Designing an antibody against a bacterial peptidylprolyl isomerase

This site on the peptidylprolyl isomerase of a candidate division KSB1 bacterium poses a mixed chemical problem. Aromatic rings and methionines lie alongside an aspartate, a lysine and a loop with exposed backbone. A binder must cover the greasy surface while compensating the polar groups it takes out of water.

Target sequence: MKPEADHIEVQHILIGFYGSLPGQSLNRPQSEAEALAKQVFEQAQQGADFDALVRQYSNDAYPGRYKLANAGVATTEGEYDRRMMVTGFGDVAFQLEVGEIGMAAYDPEKSKYGWHIIKRLQ

Starting antibody Fv: VH: EVQLVESGGGLVQPGGSLRLSCAASGFTISDYYMHWVRQAPGKGLEWVAEFRSGKDISYYADSVKGRFTISADTSKNTAYLQMNSLRAEDTAVYYCARSPSLKVYYEEDYFDVYWGQGTLVTVSS VL: DIQMTQSPSSLSASVGDRVTITCRASQSIFKWLAWYQQKPGKAPKLLIYSASSLQSGVPSRFSGSRSGTDFTLTISSLQPEDFATYYCQQLFDNTRTFGQGTKVEIK

Numbering runs sequentially along each chain rather than following an antibody scheme. Every structure and binding effect here is computed, not measured.

At the start, heavy-chain CDR-H3 reaches target residues including Tyr66, Met85 and Phe89, while the light chain meets the target loop from Tyr18 to Gln24. Each variant is compared with the reference, the best design so far, which is initially the starting antibody.

1. Is binding gained or reduced with heavy-chain Ser53Asp and Glu108Pro? Result: Reduced, by prediction. Heavy-chain Glu108 forms a salt bridge with target Lys112, whereas proline only grazes target Tyr113. Heavy-chain position 53 loses a faint contact with target Tyr62, and heavy-chain Lys55 releases target Arg55. Any of these losses may contribute, and the reference stands.

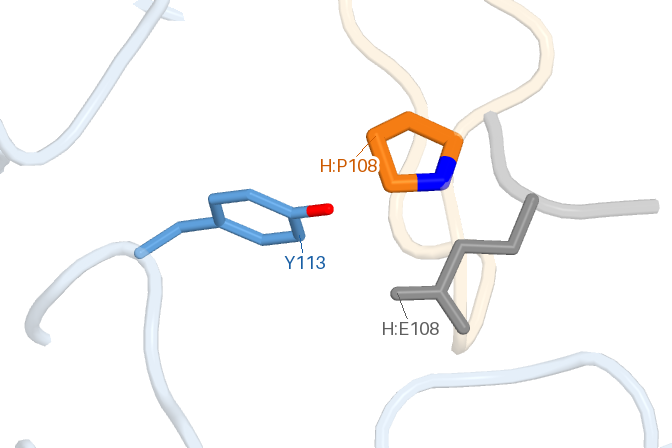
Heavy-chain Glu108Pro near target Tyr113, with the old binder laid onto the new pose, the old side chain gray, the new orange and the target blue. Here and below, any dashes link polar atoms that lie close in one sampled model; a bond that most other predictions lack is treated as absent in the text.

2. Are heavy-chain Tyr105Gly and light-chain Trp32Phe deleterious to binding? Result: Yes, they are predicted to be deleterious, and neither is kept. Glycine gains a backbone hydrogen bond with target Val86 but gives up packing against Met84 and Met85. Phenylalanine still covers target Leu21 and Pro22 but, lacking tryptophan's ring NH, loses the hydrogen bond to the Gly19 backbone.

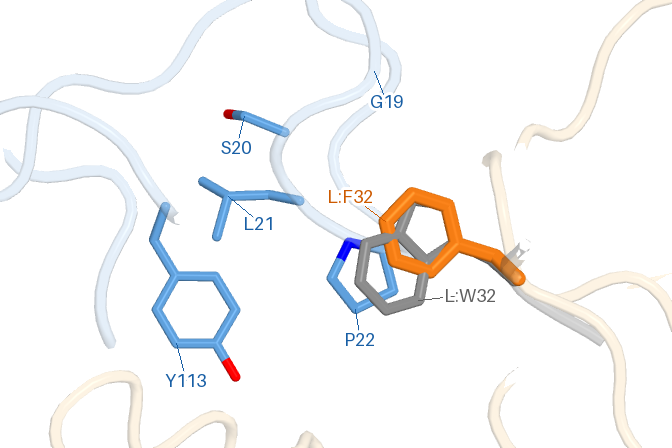
Light-chain Trp32Phe beside target Gly19, Leu21 and Pro22.

3. Could you tell me whether light-chain Trp32Arg and Phe92Leu are likely to hurt the interaction? Result: Yes, they are expected to hurt it greatly, so the reference stands. The original rings lie against target Tyr18, Leu21 and Pro22. Removing both plausibly weakens the hold on this loop, but the variant cannot be placed reliably, so its contacts are unknown.

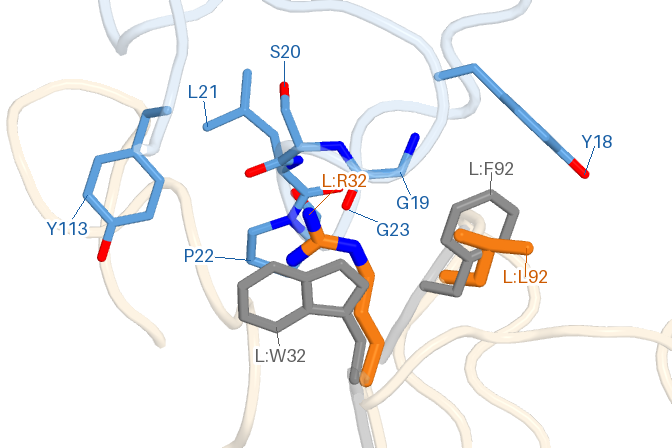
Light-chain Trp32Arg and Phe92Leu, laid onto the earlier design's pose, near target Tyr18, Leu21 and Pro22.

4. How would you characterise the outcome of heavy-chain Val104Tyr and light-chain Lys31Trp? Result: Severely impaired binding in the model, and both are dropped. Valine nestles among target His12, Tyr66, Met85 and Phe89. Tyrosine instead meets target Leu14, Leu21 and Tyr113, and the pose shifts, perhaps to accommodate its bulk. Heavy-chain Arg52 and Lys55 lose their hydrogen bonds to the target. Removing the light-chain positive charge near target Lys112 does not rescue the pair.

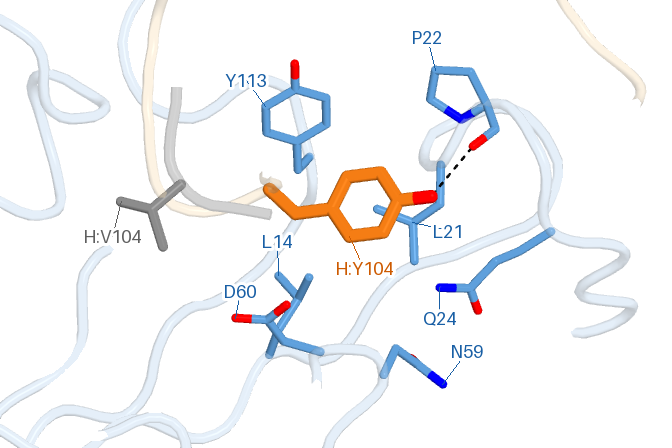
Heavy-chain Val104Tyr among target Leu14, Leu21, Pro22 and Tyr113.

5. What is the call on heavy-chain Tyr105Phe and light-chain Ser28Ala: keep, cut or indifferent? Result: Keep; predicted binding improves, and this becomes the reference. Phenylalanine retains target Met84 and Met85, adds Tyr80, and hydrogen-bonds through its backbone to Tyr113. The salt bridge to target Lys112 passes from heavy-chain Glu108 to Glu107. Shedding a hydroxyl may suit this greasy patch, though the light-chain substitution, which only skims target Tyr18, is not tested separately.

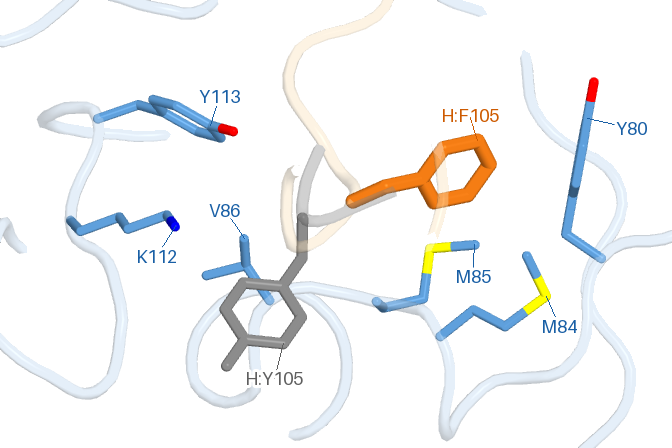
Heavy-chain Tyr105Phe beside target Tyr80, Met84, Met85 and Tyr113.

6. Should I worry that heavy-chain Pro100His, Lys103Leu, Phe105Pro and Glu108Pro might wreck binding? Result: Yes, binding is predicted to worsen sharply, and the reference stands. Heavy-chain position 103 trades target Leu14, Leu21, Pro22 and Asp60 for Tyr66. Heavy-chain Pro105 sits against target Tyr66 and Met85, which heavy-chain Val104 leaves. The other substitutions make no lasting contact. Two new prolines may constrain the loop badly, but four simultaneous changes obscure the cause.

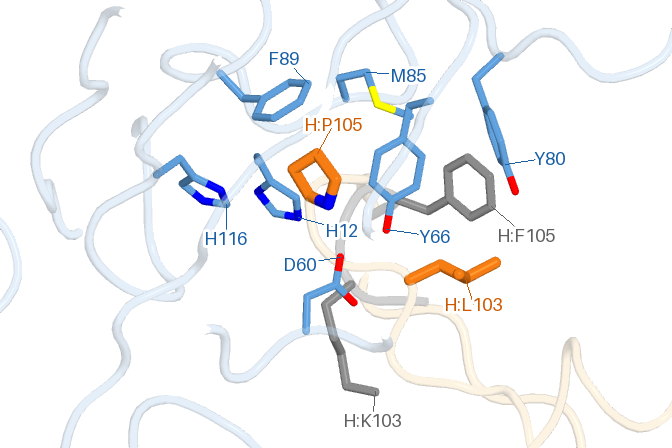
Heavy-chain Phe105Pro and Lys103Leu near target Asp60, Tyr66 and Phe89, with the old binder laid onto the new pose.

7. Is binding gained or reduced with heavy-chain Leu102Pro and Asp109Glu? Result: Reduced in the prediction, so neither is kept. Leucine rests on target Tyr66, while proline meets Gln24. Neighbouring heavy-chain Lys103 loses target Leu14, Leu21 and Pro22, suggesting that proline redirects the backbone. Either acid at heavy-chain position 109 merely brushes target Met84.

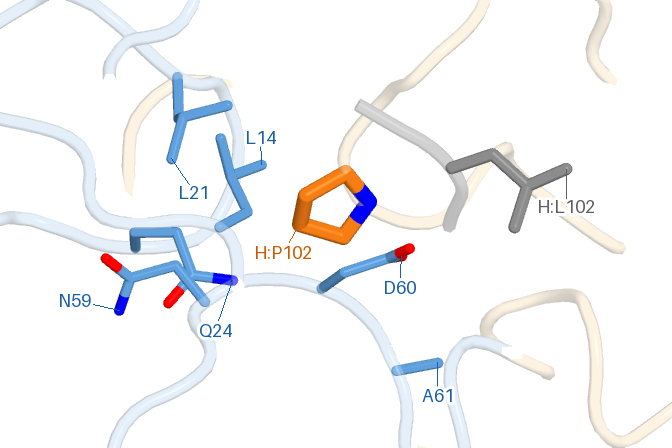
Heavy-chain Leu102Pro near target Leu14, Leu21 and Gln24, with the old binder laid onto the new pose.

8. Are heavy-chain Ile57Glu, Pro100His, Lys103Leu and Glu107Ala deleterious to binding? Result: No; they are predicted to be advantageous, and all four enter the reference. Alanine gives up the salt bridge to target Lys112, but packs against Val86 and uses its backbone to hydrogen-bond with Met84 and Lys112. Heavy-chain Leu103 turns to target Tyr80, while heavy-chain Leu102 and Val104 take over target Pro22 and Leu14, formerly the lysine's partners. This repacking may explain the gain, since heavy-chain positions 57 and 100 make no stable contact. Two of these substitutions also appear in variant 6, so a losing combination does not condemn each member.

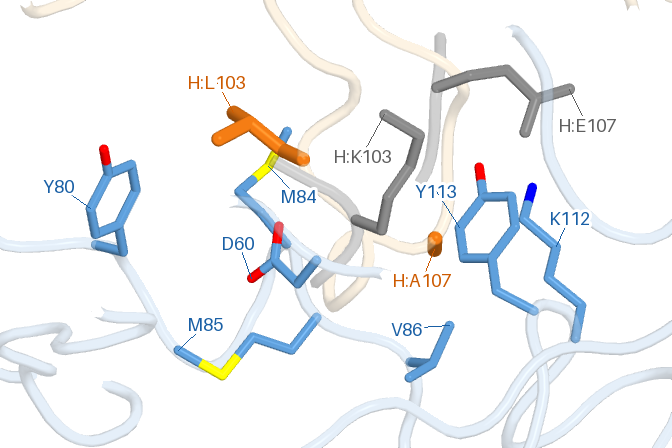
Heavy-chain Lys103Leu and Glu107Ala near target Tyr80, Met84, Val86 and Lys112.

9. Could you let me know whether heavy-chain Val104Asn and Ala107Trp are likely to hurt the interaction? Result: Yes, they are expected to hurt it, and both are dropped. Valine touches target Leu14, Asp60 and Tyr113, whereas polar asparagine keeps only Tyr113. Tryptophan leans on target Met84 but loses alanine's backbone hydrogen bonds, possibly because its bulk holds the loop away.

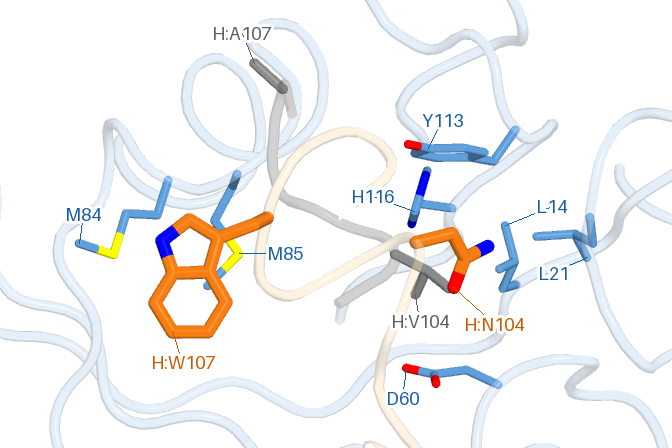
Heavy-chain Val104Asn and Ala107Trp near target Leu14, Met84 and Tyr113.

10. How would you characterise the outcome of light-chain Trp32Phe and Phe92Val? Result: Greatly impaired predicted binding, leaving the reference unchanged. Phenylalanine again forfeits the hydrogen bond to target Gly19. Valine preserves the backbone bonds with target Gly23 and Gln24 but no longer covers Tyr18. Heavy-chain Lys55 also releases target Arg55. Backbone pairing alone seems insufficient along this target loop.

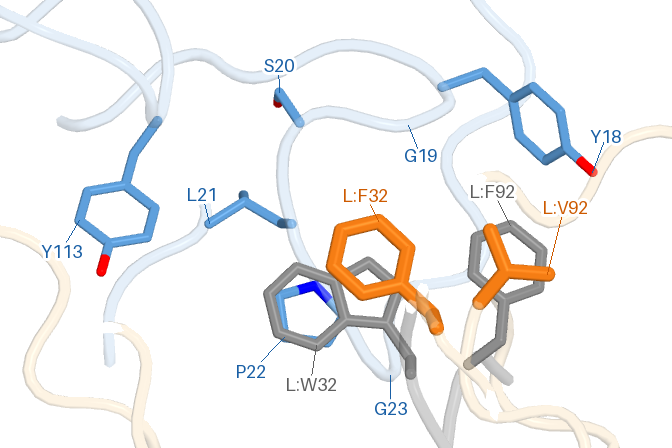
Light-chain Trp32Phe and Phe92Val beside target Tyr18, Gly19, Pro22 and Gly23.

11. Keep, cut or indifferent: what about heavy-chain Leu102Asp, Tyr106Ser and Glu108Arg with light-chain Phe92Gly? Result: Cut; modelled binding is far worse. Where leucine covers target Pro22 and Tyr113, aspartate hydrogen-bonds to Tyr66 but sits near Asp60, which probably repels it. Serine loses target Tyr80, glycine loses Tyr18 and the backbone bonds to Gly23 and Gln24, and arginine scarcely reaches the target. The pose also shifts, so the blame cannot be apportioned.

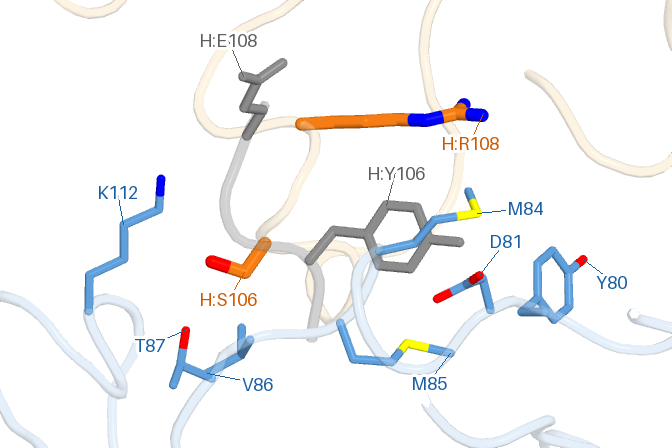
Heavy-chain Tyr106Ser and Glu108Arg near target Tyr80, Met84, Met85 and Lys112.

12. Might heavy-chain Leu103Lys and Phe105Pro wreck binding, and should I be worried? Result: Yes, predicted binding falls steeply, and the reference stands. Lysine exchanges leucine's packing against target Tyr80 for glancing contacts. Proline also loses target Tyr80, yet keeps Tyr66, Met85, Phe89 and the backbone bond with Val86. These contacts hardly explain so large a drop. Proline may strain the loop, which would also fit variant 6.

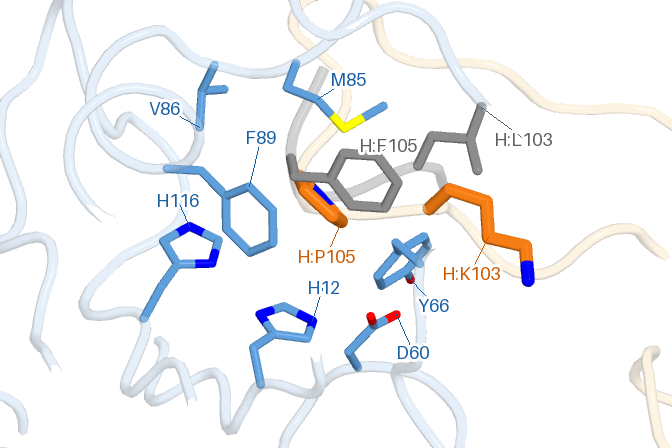
Heavy-chain Phe105Pro and Leu103Lys near target Asp60, Tyr66, Val86 and Phe89.

13. Is binding gained or reduced with heavy-chain Tyr33Gln and Phe105Ile? Result: Gained, by prediction, and this becomes the reference. Isoleucine loses target Met85 but keeps Tyr66, Tyr80, Phe89 and the Val86 backbone bond, so a ring appears unnecessary here. Heavy-chain Tyr106 gains a hydrogen bond to the backbone of target Asp81. Glutamine drops a faint contact with target Ala61, and heavy-chain Lys55 leaves target Arg55 and Tyr62. The loop may seat better, though neither substitution is tested alone.

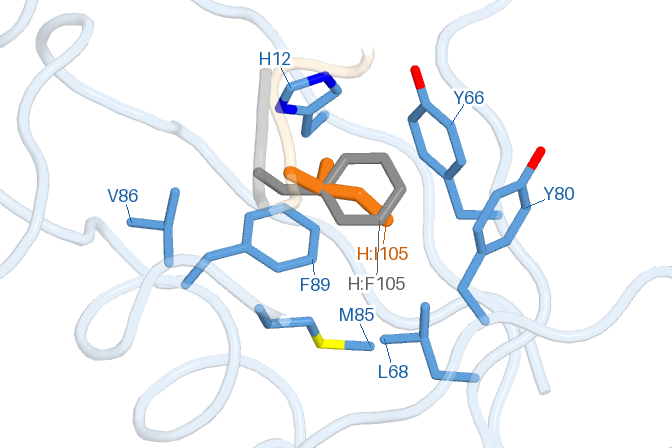
Heavy-chain Phe105Ile among target Tyr66, Tyr80, Val86 and Phe89.

14. Are heavy-chain Tyr106Val and Ala107Tyr, with light-chain Asp93Gln and Asn94Tyr, deleterious to binding? Result: Yes, strongly so in the model, and none is kept. Valine loses target Tyr80 and the Asp81 hydrogen bond. Heavy-chain Tyr107 loses both of alanine's backbone bonds, although valine picks up the one to target Met84. Light-chain Gln93 remains peripheral, and new contacts between light-chain Tyr94 and target Ser25 apparently cannot compensate.

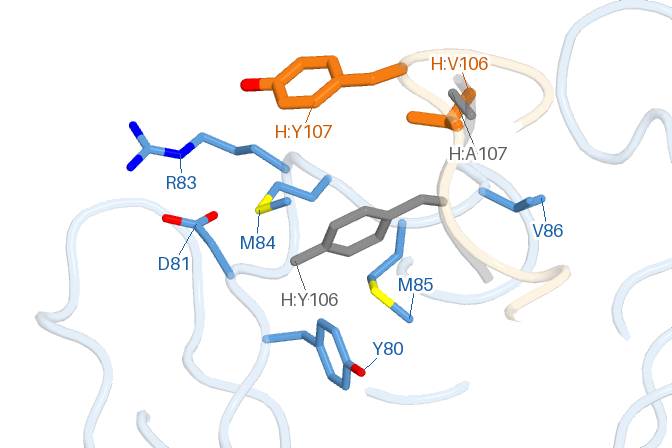
Heavy-chain Tyr106Val and Ala107Tyr beside target Tyr80, Asp81 and Met84.

15. Would you tell me whether heavy-chain Tyr106Phe and light-chain Asp93Gly are likely to hurt the interaction? Result: Yes, they are predicted to hurt it, and the reference stands. Phenylalanine keeps target Tyr80 and Met84 but loses Met85 and the hydrogen bond to Asp81. This suggests that the hydroxyl matters, although glycine, which hardly contacts the target, could also loosen its light-chain loop.

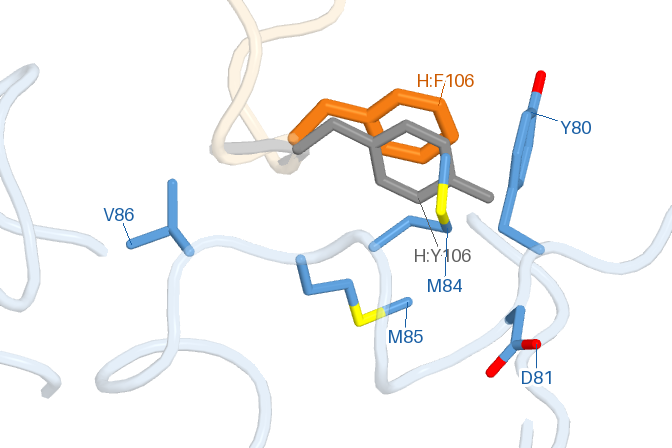
Heavy-chain Tyr106Phe beside target Tyr80, Asp81, Met84 and Met85.

The best design overall is variant 13, predicted to bind far better than the start, with a confidently modelled interface. It carries heavy-chain Tyr33Gln, Ile57Glu, Pro100His, Lys103Leu, Tyr105Ile and Glu107Ala, plus light-chain Ser28Ala.

Final sequence: VH: EVQLVESGGGLVQPGGSLRLSCAASGFTISDYQMHWVRQAPGKGLEWVAEFRSGKDESYYADSVKGRFTISADTSKNTAYLQMNSLRAEDTAVYYCARSHSLLVIYAEDYFDVYWGQGTLVTVSS VL: DIQMTQSPSSLSASVGDRVTITCRASQAIFKWLAWYQQKPGKAPKLLIYSASSLQSGVPSRFSGSRSGTDFTLTISSLQPEDFATYYCQQLFDNTRTFGQGTKVEIK

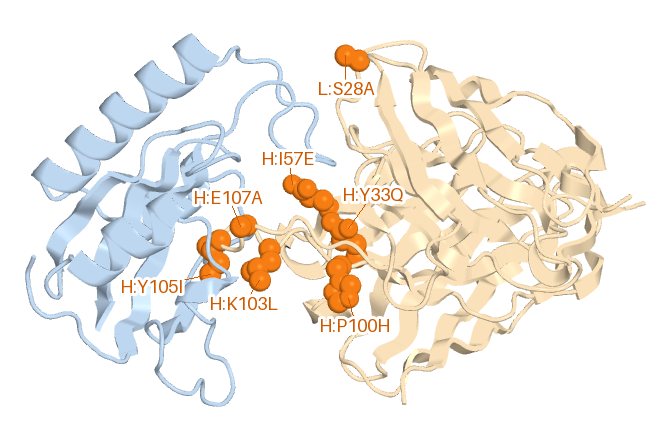
The whole final complex, with the target pale blue, the binder pale orange and side chains that differ from the start as orange spheres.

The predictions favor a largely hydrophobic CDR-H3 anchored by backbone hydrogen bonds. On the heavy chain, that means leucines at 102 and 103, a compact valine at 104, and isoleucine at 105 against target Tyr66, Tyr80 and Phe89. Heavy-chain Tyr106 supplies both a ring and a hydroxyl, while small Ala107 appears to let the backbone approach target Met84 and Lys112. On the light chain, the predictions favor aromatic Trp32 and Phe92 along the target loop from Tyr18 to Gly23.

Because substitutions always come in groups, the warnings are inferences. The predictions disfavor proline at heavy-chain 102, 105 or 108, bulky rings at heavy-chain 104 or 107, a negative charge beside target Asp60, and replacement of heavy-chain Tyr106 or light-chain Trp32 and Phe92.